Side-chain swaps in a minibinder against a Cellvibrionales cytochrome c

The target was a cytochrome c from Cellvibrionales. Its binding site was a largely helical surface, bordered by loops, on which nonpolar patches lay among mostly basic charges.

Target sequence: MKKLTLTSALSGLIWLSLPSMAHIEQSEPFQSLRQSYFALLGMTFAPMGDMVKGKIEWDNGRFNSWANDLQNVAQVGVERGFAPGSEQGTTRAKPEIWSNMADFQSKLEDFRSAAAKLAEISAQGDSVASREQFIATGGTCKACHDEYKSKDYLY

Starting sequence of the 73-residue binder: QMSEAEQKEFLISVARFYLFDSLGVDDGDDDFEEKEDDEPETRLSKRRIRQLRSGEMSIAEYQSEMNMIMFNW

Structure prediction before any mutation:
């Protein structure tokens, strides 16, 4: 028996295996969108909070950079991550979101408006106005979280 | 470019905000000592922060677990 025959059979088996790789990394794309959105929000908002609380030294340029990032993330259409049927699984998203979508979207719009105002004000270098708008922006986060974010320990 | 120490402090800042905002933990103490009356998630989060600081947990391991805990919408 020739090595060529064995090599051909092995190549055929390898070829047949390649198309079997499915979408394993994207099994829950709707929740992945939600998780990414809120992670980016947390990672931009938290350091601004440290400046407002005096845990790190105030710097207008760094604060404005984070406020611009927050505004850019806020504009992402996270509503696409709340498609019907995506309420299943382990999530902090309360099921009430899907039955109260108009109110949920109104709260998202309040947040987006506040984040845009924060970026605009912070670009002017007025640290007092920036702190005030940061607190107002945090209020829009709380208003949504109080209604739609579970506080239950999930793990 | 951020140093490893700067990366850790950024991640701790995010977790401190999470503890305060979502779990109601006072953000005045930067020790993250577990308290007898801490809820399980608070206790776990404080432990992970200390493990990140000590090097018992890598940045990648910490982020993988803590992102799922903090941002699992």
């Amino acid at each position: 028996m020739k090595k060529l025959t064995l090599t051909s059979a092995l190549s055929g088996l390898i070829w047949l295996s390649l198309p079997s790789m499915a979408h394993i990394e994207q099994s829950e794309p709707f929740q992945s969108l939600r998780q990414s959105y809120f992670a980016l929000l947390g990672m931009t908002f938290a350091p601004m909070g440290d400046m407002v609380k005096g845990k790190i030294e105030w710097d207008n340029g760094r604060f404005n950079s984070w406020a611009n990032d927050l505004q850019n993330v806020a504009q992402v259409g996270v509503e696409r991550g709340f498609a019907p049927g995506s309420e299943q699984g382990t999530t902090r998203a309360k099921p009430e979101i899907w039955s109260n979508m108009a109110d949920f979207q109104s709260k998202l719009e309040d947040f987006r408006s506040a984040a845009a105002k924060l970026a605009e004000i912070s670009a002017q270098g007025d640290s007092v106005a920036s702190r005030e708008q940061f607190i107002a922006t945090g209020g829009t986060c709380k208003a949504c979280h109080d209604e739609y974010k579970s506080k239950d320990y999930l793990y | 470019q951020m140093s490893e120490a700067e990366q850790k402090e950024f991640l701790i800042s995010v977790a401190r905000f999470y503890l305060f905002d979502s779990l109601g933990v006072d953000d005045g103490d930067d020790d993250f000592e577990e308290k007898e009356d801490d809820e399980p998630e608070t206790r776990l989060s404080k432990r992970r922060i200390r493990q990140l600081r000590s090097g018992e947990m890598s940045i990648a391991e910490y982020q993988s677990e803590m992102n799922m805990i903090m941002f699992n919408w």

All structures and binding outcomes here were computed, and none rests on an experimental measurement.

At the start, binder helix 1 laid F10, V14 and F17 across target M43, F45 and A46, while binder F71, N72 and W73 formed a tail that met the target helix bearing Q31 and F38. Each trial made swaps in the best binder so far, called the template, and was judged against it. Swaps were carried forward only where stated.

In trial 1, the binder with F to T at position 71 was predicted to grip the target less tightly. This tail phenylalanine had rested on target F38, A39 and G42, and the variant could not be placed reliably. Alanine and glycine leave room on a helix surface that a broad ring can fill, and threonine was probably too small and polar to substitute.

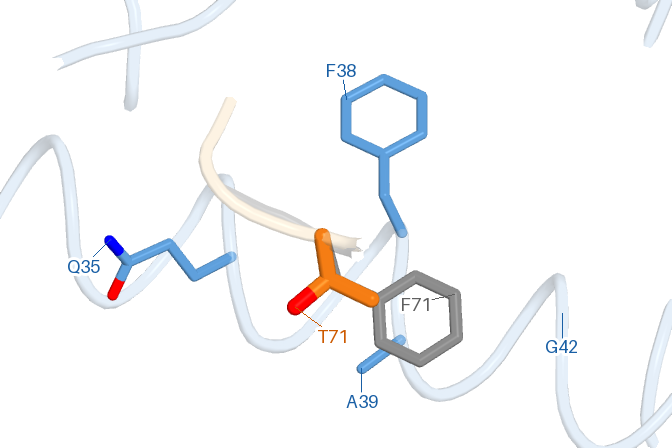
F to T at binder position 71, with the old side chain gray, the new one orange and target Q35, F38, A39 and G42 blue. Each close-up shows one of several predicted models, with close polar atoms joined by dashes; a bond that most other predictions lack is treated as absent in the text.

Trial 2 combined V to I at position 14 with M to K at position 68, and the modelled interaction lost much of its strength. Binder V14 had touched target M43 and A46, and binder M68, in helix 3, had lain against target Y155. No dependable binding mode emerged. Crowding by isoleucine or a new charge at a nonpolar contact could have been responsible.

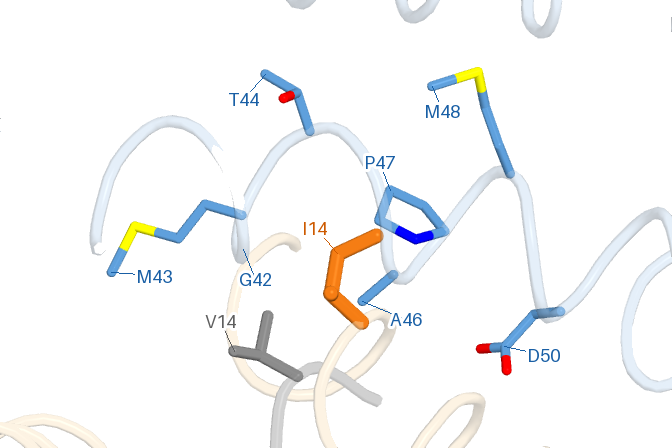
V to I at position 14, overlaid on the template pose near target M43, A46 and P47.

In trial 3, D to S at position 21, D to M at position 27, E to R at position 41 and N to I at position 72 severely impaired predicted binding. Binder D27 and E41 had formed salt bridges with target K53 and R92, respectively, and binder N72 had hydrogen-bonded to target Q31, Q35 and T90. Binder D21 had only grazed the target. The replacements could not reproduce those side-chain bonds, but the resulting complex was uncertain and no single swap could be blamed.

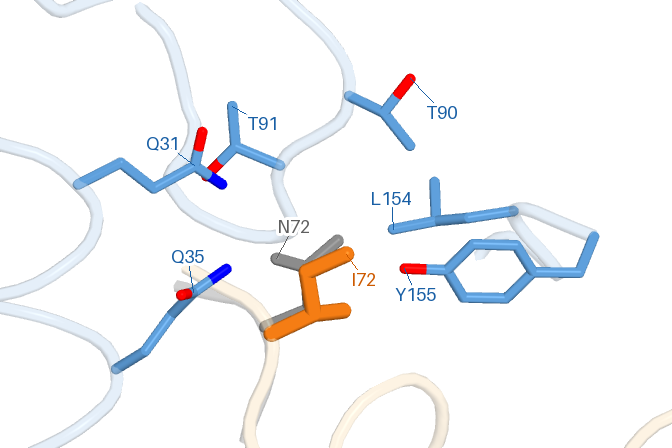
N to I at position 72, overlaid on the template pose near target Q31, Q35 and T90.

With D to F at position 21, the binder of trial 4 was predicted to hold the target more tightly. The helix 1 aspartate had scarcely reached target H145, whereas the ring settled against target F134, I135 and G138, probably burying nonpolar surface that had gone unused. Nearby, binder Y18 gained a hydrogen bond to target R92, and binder S22 switched its bond from target K149 to H145. This variant became the template.

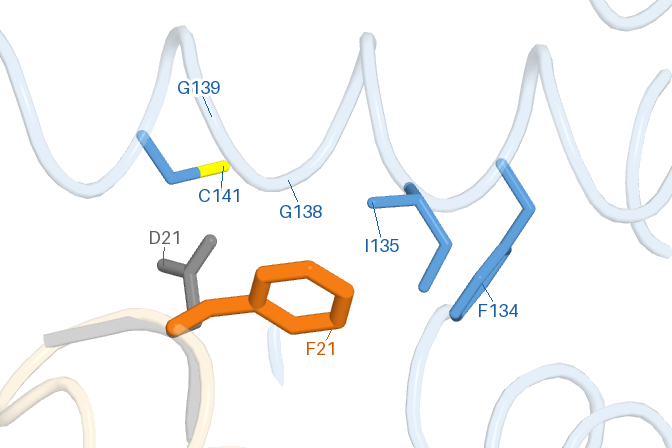
D to F at position 21 beside target F134, I135 and G138, with the earlier binder overlaid on the new pose.

Trial 5 paired S to L at position 22 with L to V at position 44, and the computed interaction gained strength. Binder position 22 traded its hydrogen bond to target H145 for packing against target C141 and H145, while position 44, in helix 2, stayed on target Y153. The longer nonpolar face of helix 1 offered a plausible explanation, although neither swap was tested alone. Both were carried forward.

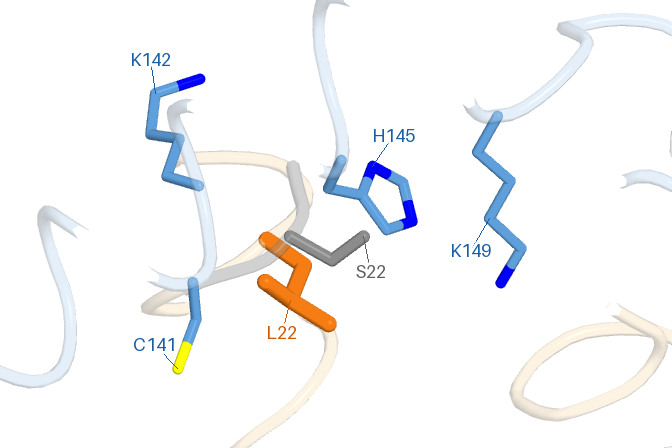
S to L at position 22, with target C141, K142, H145 and K149.

Introduced in trial 6, F to H at position 21 and L to F at position 22 impaired predicted binding. Binder H21 hydrogen-bonded to the backbone of target G138 but gave up the phenylalanine's contacts with target F45, F134 and I135. Binder F22 kept the leucine's partners and added target K142. The new contacts apparently did not repay the lost nonpolar packing.

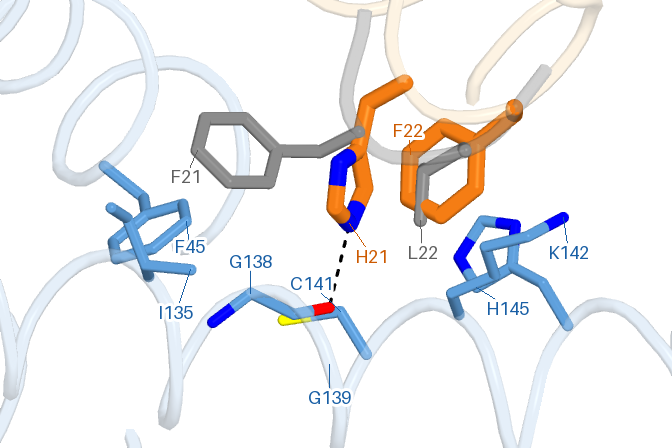
F to H at position 21 and L to F at position 22, with target F45, I135, G138, C141 and H145.

Trial 7 made F to W at position 10, Y to P at position 18, D to E at position 30 and V to Q at position 44, and the expected grip was far weaker. The original residues had engaged target M43, R92, K149, K55 and Y153, and the variant had no trustworthy placement. Proline could not supply binder Y18's hydrogen bonds to target R92 and K149 and may also have distorted helix 1, though its share of the loss was unknown.

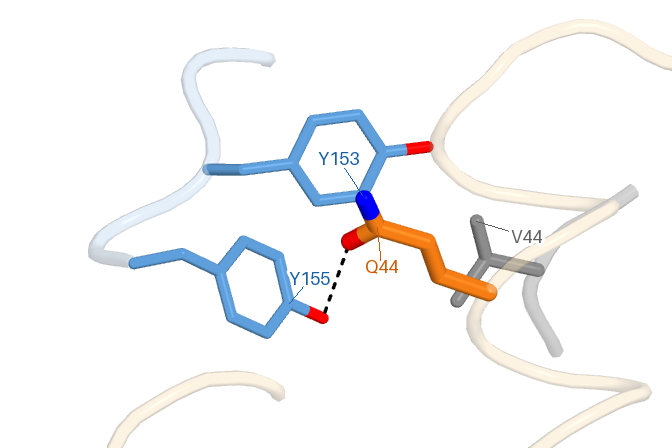
V to Q at position 44, with target Y153 and Y155.

In trial 8, with F to I at position 10 and S to L at position 13, the modelled interaction lost strength. Binder I10 still touched target M43, and binder L13 lay against target A46, P47 and D50, replacing the serine's hydrogen bond to D50. Binder V14 and F71 lost contact with target A46 and G42, respectively, suggesting a disturbed fit.

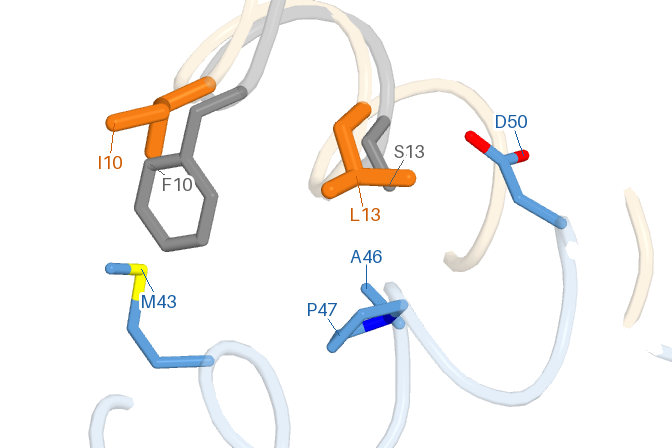
F to I at position 10 and S to L at position 13, with target M43, A46, P47 and D50.

The swaps of trial 9, S to I at position 13 and E to W at position 41, sharply reduced predicted binding. They removed the hydroxyl that had bonded to target D50 and the carboxylate that had paired with target R92, and the binder's position became uncertain. Nonpolar groups probably made poor partners for these charged residues.

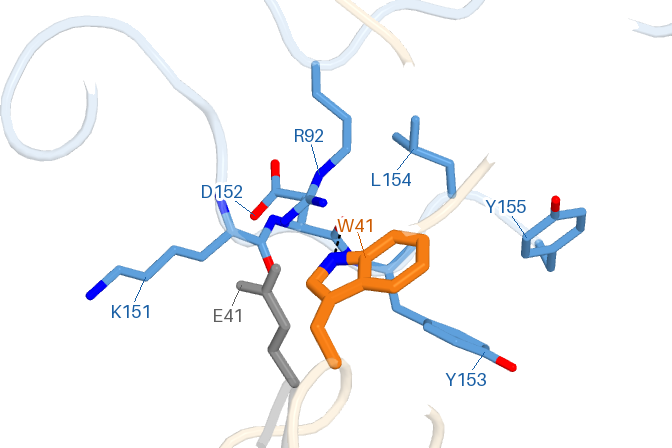
E to W at position 41, with target R92, K151 and Y153.

In trial 10, the form with Y to F at position 62 was predicted to grip about as tightly as the template. Neither ring made lasting contact with the target from this helix 3 position, consistent with a dispensable hydroxyl. The template was left unchanged.

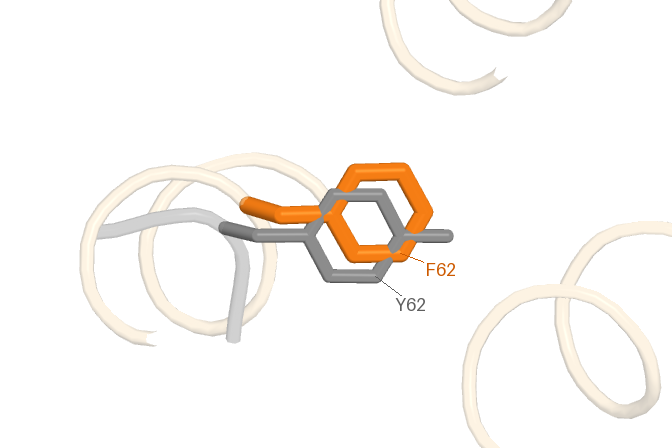
Y to F at position 62, with no target residue near enough to be drawn.

Trial 11 joined M to Q at position 70 with N to L at position 72, and the computed interaction weakened greatly. Binder M70 had bonded to target K149 through its backbone, which glutamine could in principle also do. Binder N72, however, had used its side-chain amide to reach target Q31, Q35 and the T90 backbone. Loss of that amide seemed the likelier cause, but no reliable complex was available to confirm it.

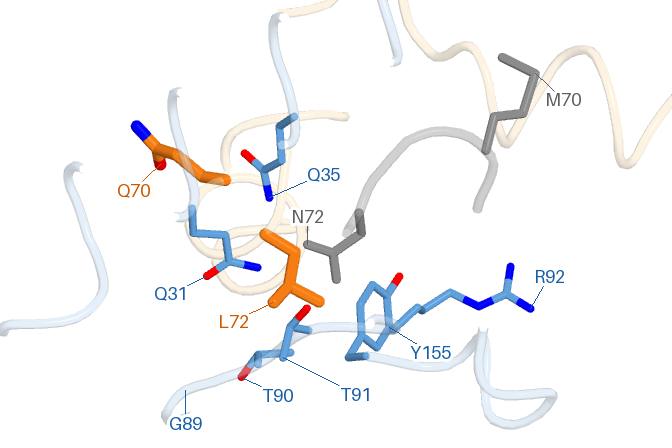
M to Q at position 70 and N to L at position 72, overlaid on the template pose near target Q31, Q35, T90 and R92.

In trial 12, D to E at position 30 and I to E at position 69 strongly impaired predicted binding. Binder D30, in a loop, had paired with target K55, and the backbone of binder I69 had bonded to target R92 and K149. The variant found no convincing orientation. The old contacts did not explain this, since the first swap kept the charge and the second kept the backbone groups.

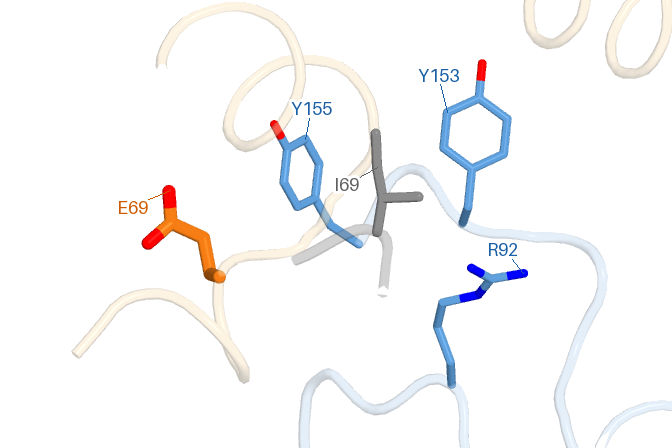
I to E at position 69, overlaid on the template pose near target R92, Y153 and Y155.

Trial 13 made F to Y at position 20, K to E at position 35, T to V at position 42 and Y to F at position 62, and this form was predicted to grip more tightly. Binder Y20 only brushed target K53 and K55, much as F20 had brushed target K53, and the other positions had no persistent contact before or after. Elsewhere, binder F17 gained packing against target F134, and binder F21 against target K53. The benefit may therefore have been indirect and could not be assigned to one swap. All four entered the template.

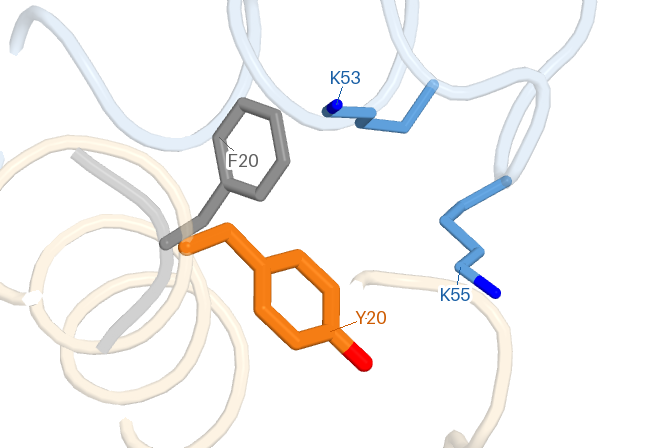
F to Y at position 20, with target K53 and K55.

With S to G at position 13 and W to Y at position 73, the modelled interaction in trial 14 lost strength. Glycine gave up the hydrogen bond to target D50. Tyrosine added hydrogen bonds to target H145 and K149 but lacked the tryptophan's contacts with target A93, I97 and Y148. A less completely filled pocket, a looser helix 1 or both may have accounted for the decline.

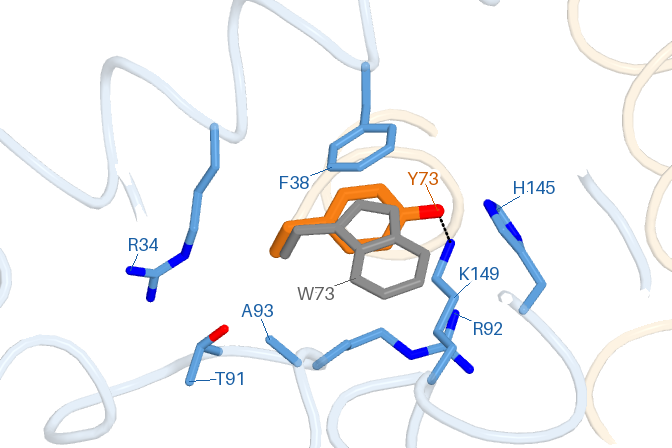
W to Y at position 73, with target R34, F38, A93, H145 and K149.

Swapped into the template in trial 15, R to G at position 16 and M to A at position 70 greatly diminished predicted binding. Binder R16 had formed a salt bridge with target D50 and leaned on target K55, whereas glycine merely skimmed target K53. Binder A70 preserved the backbone bond to target K149. This pointed toward position 16, where glycine may also have destabilized the helix, without isolating it.

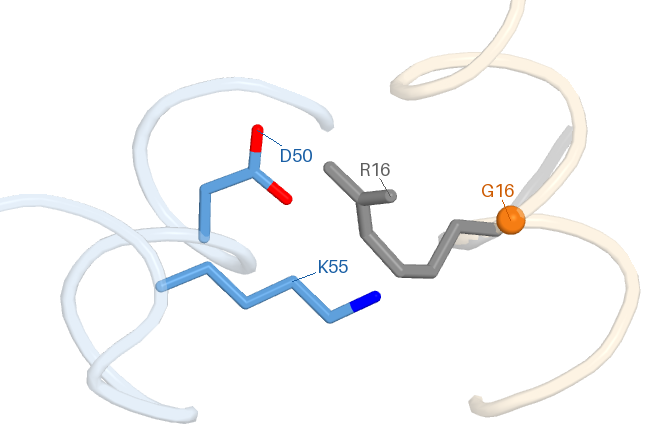
R to G at position 16, with target D50 and K55.

In trial 16, the binder with F to W at position 21 and L to Y at position 22 was expected to hold less tightly. Tryptophan retained contact with target G49, K53 and F134 and added target V52 and I135, while position 22 moved from target C141 to H145 and K149. Binder F17 lost target F134, and binder Y18 lost its bond to target K149. The larger rings perhaps gained contact at their neighbours' expense.

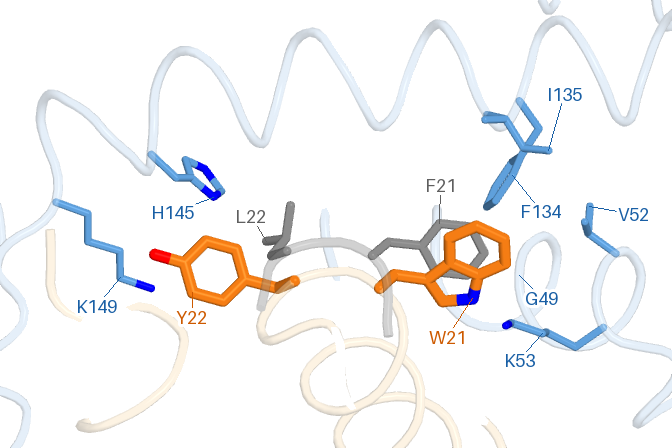
F to W at position 21 and L to Y at position 22, with target G49, V52, F134, H145 and K149.

Trial 17 combined F to I at position 17, V to I at position 44, M to Y at position 68 and F to L at position 71, and the computed interaction became far weaker. Binder positions 17 and 71 no longer reached target F134 and G42, respectively. Binder positions 44 and 68, by then making little or no contact in the template, both settled on target Y153. This peripheral packing apparently could not offset the loss of the phenylalanines.

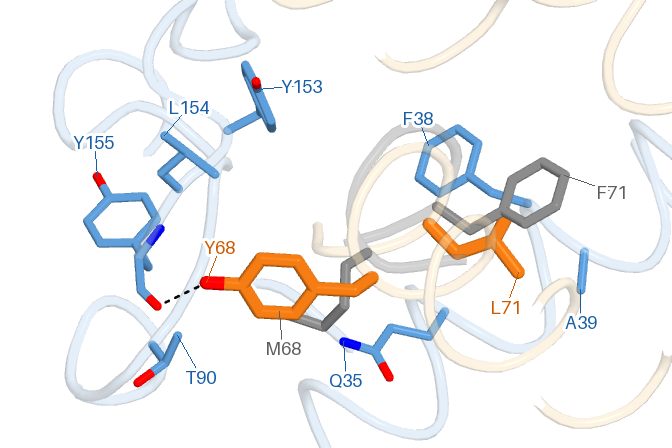
F to L at position 71 and M to Y at position 68, with target F38, A39, Y153 and L154.

In trial 18, E to Y at position 41 severely impaired predicted binding. The helix 2 glutamate had formed a salt bridge with target R92, whereas tyrosine lay against target K151. Binder F17, Y18 and F71 also lost contacts. Because the swap was made alone, it suggested that this charge pair helped to seat the wider interface.

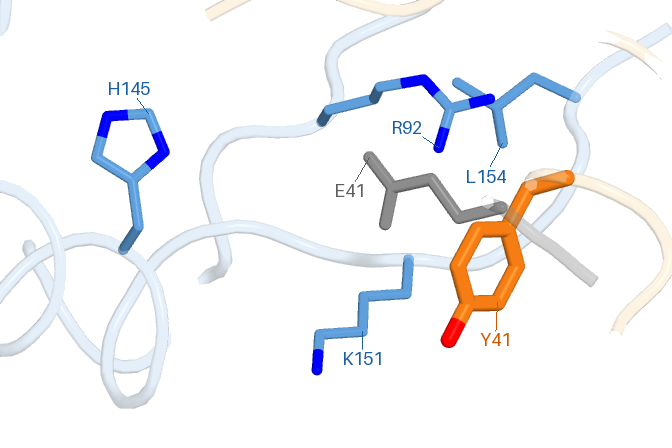
E to Y at position 41, with target R92, H145, K151 and L154.

The best design overall came from trial 13 and was predicted to bind far better than the starting binder. Its new residues were Y20, F21, L22, E35, V42, V44 and F62.

Final sequence: QMSEAEQKEFLISVARFYLYFLLGVDDGDDDFEEEEDDEPEVRVSKRRIRQLRSGEMSIAEFQSEMNMIMFNW

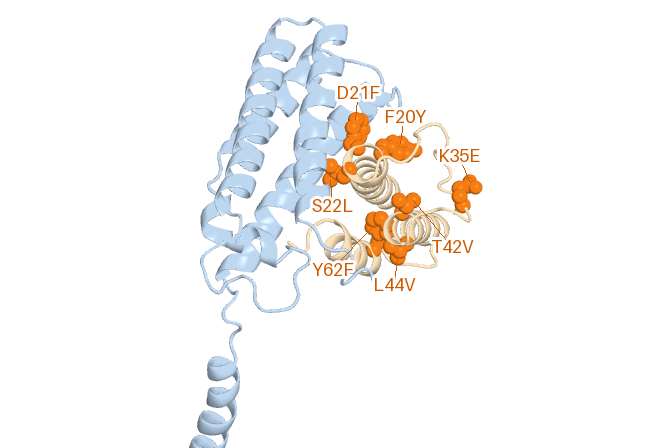
The final complex, with the target pale blue, the binder pale orange and side chains that differ from the start shown as orange spheres.

Taken together, the predictions favored a long nonpolar face on binder helix 1, with F10, V14 and F17 over target M43, F45 and A46, binder F21 against target F134, and binder L22 on target C141. Fit appeared to matter more than bulk, since larger rings at positions 21 and 22 together did worse. Around that face, the preferred designs kept polar partners for the target's charges: serine at position 13 and arginine at position 16 for target D50, and glutamate at position 41 for target R92. In the tail, they kept phenylalanine at position 71 over target F38, A39 and G42, asparagine at position 72 for target Q31 and Q35, and tryptophan at position 73 reaching target A93, I97 and Y148.

Single swaps supported the choices at binder positions 21, 41 and 71, while the rest were inferred from contacts and combined swaps. With that reservation, the predictions argued against shrinking the interface rings, replacing the polar partners with nonpolar groups, placing glycine or proline in helix 1, and adding charge at binder positions 68 and 69.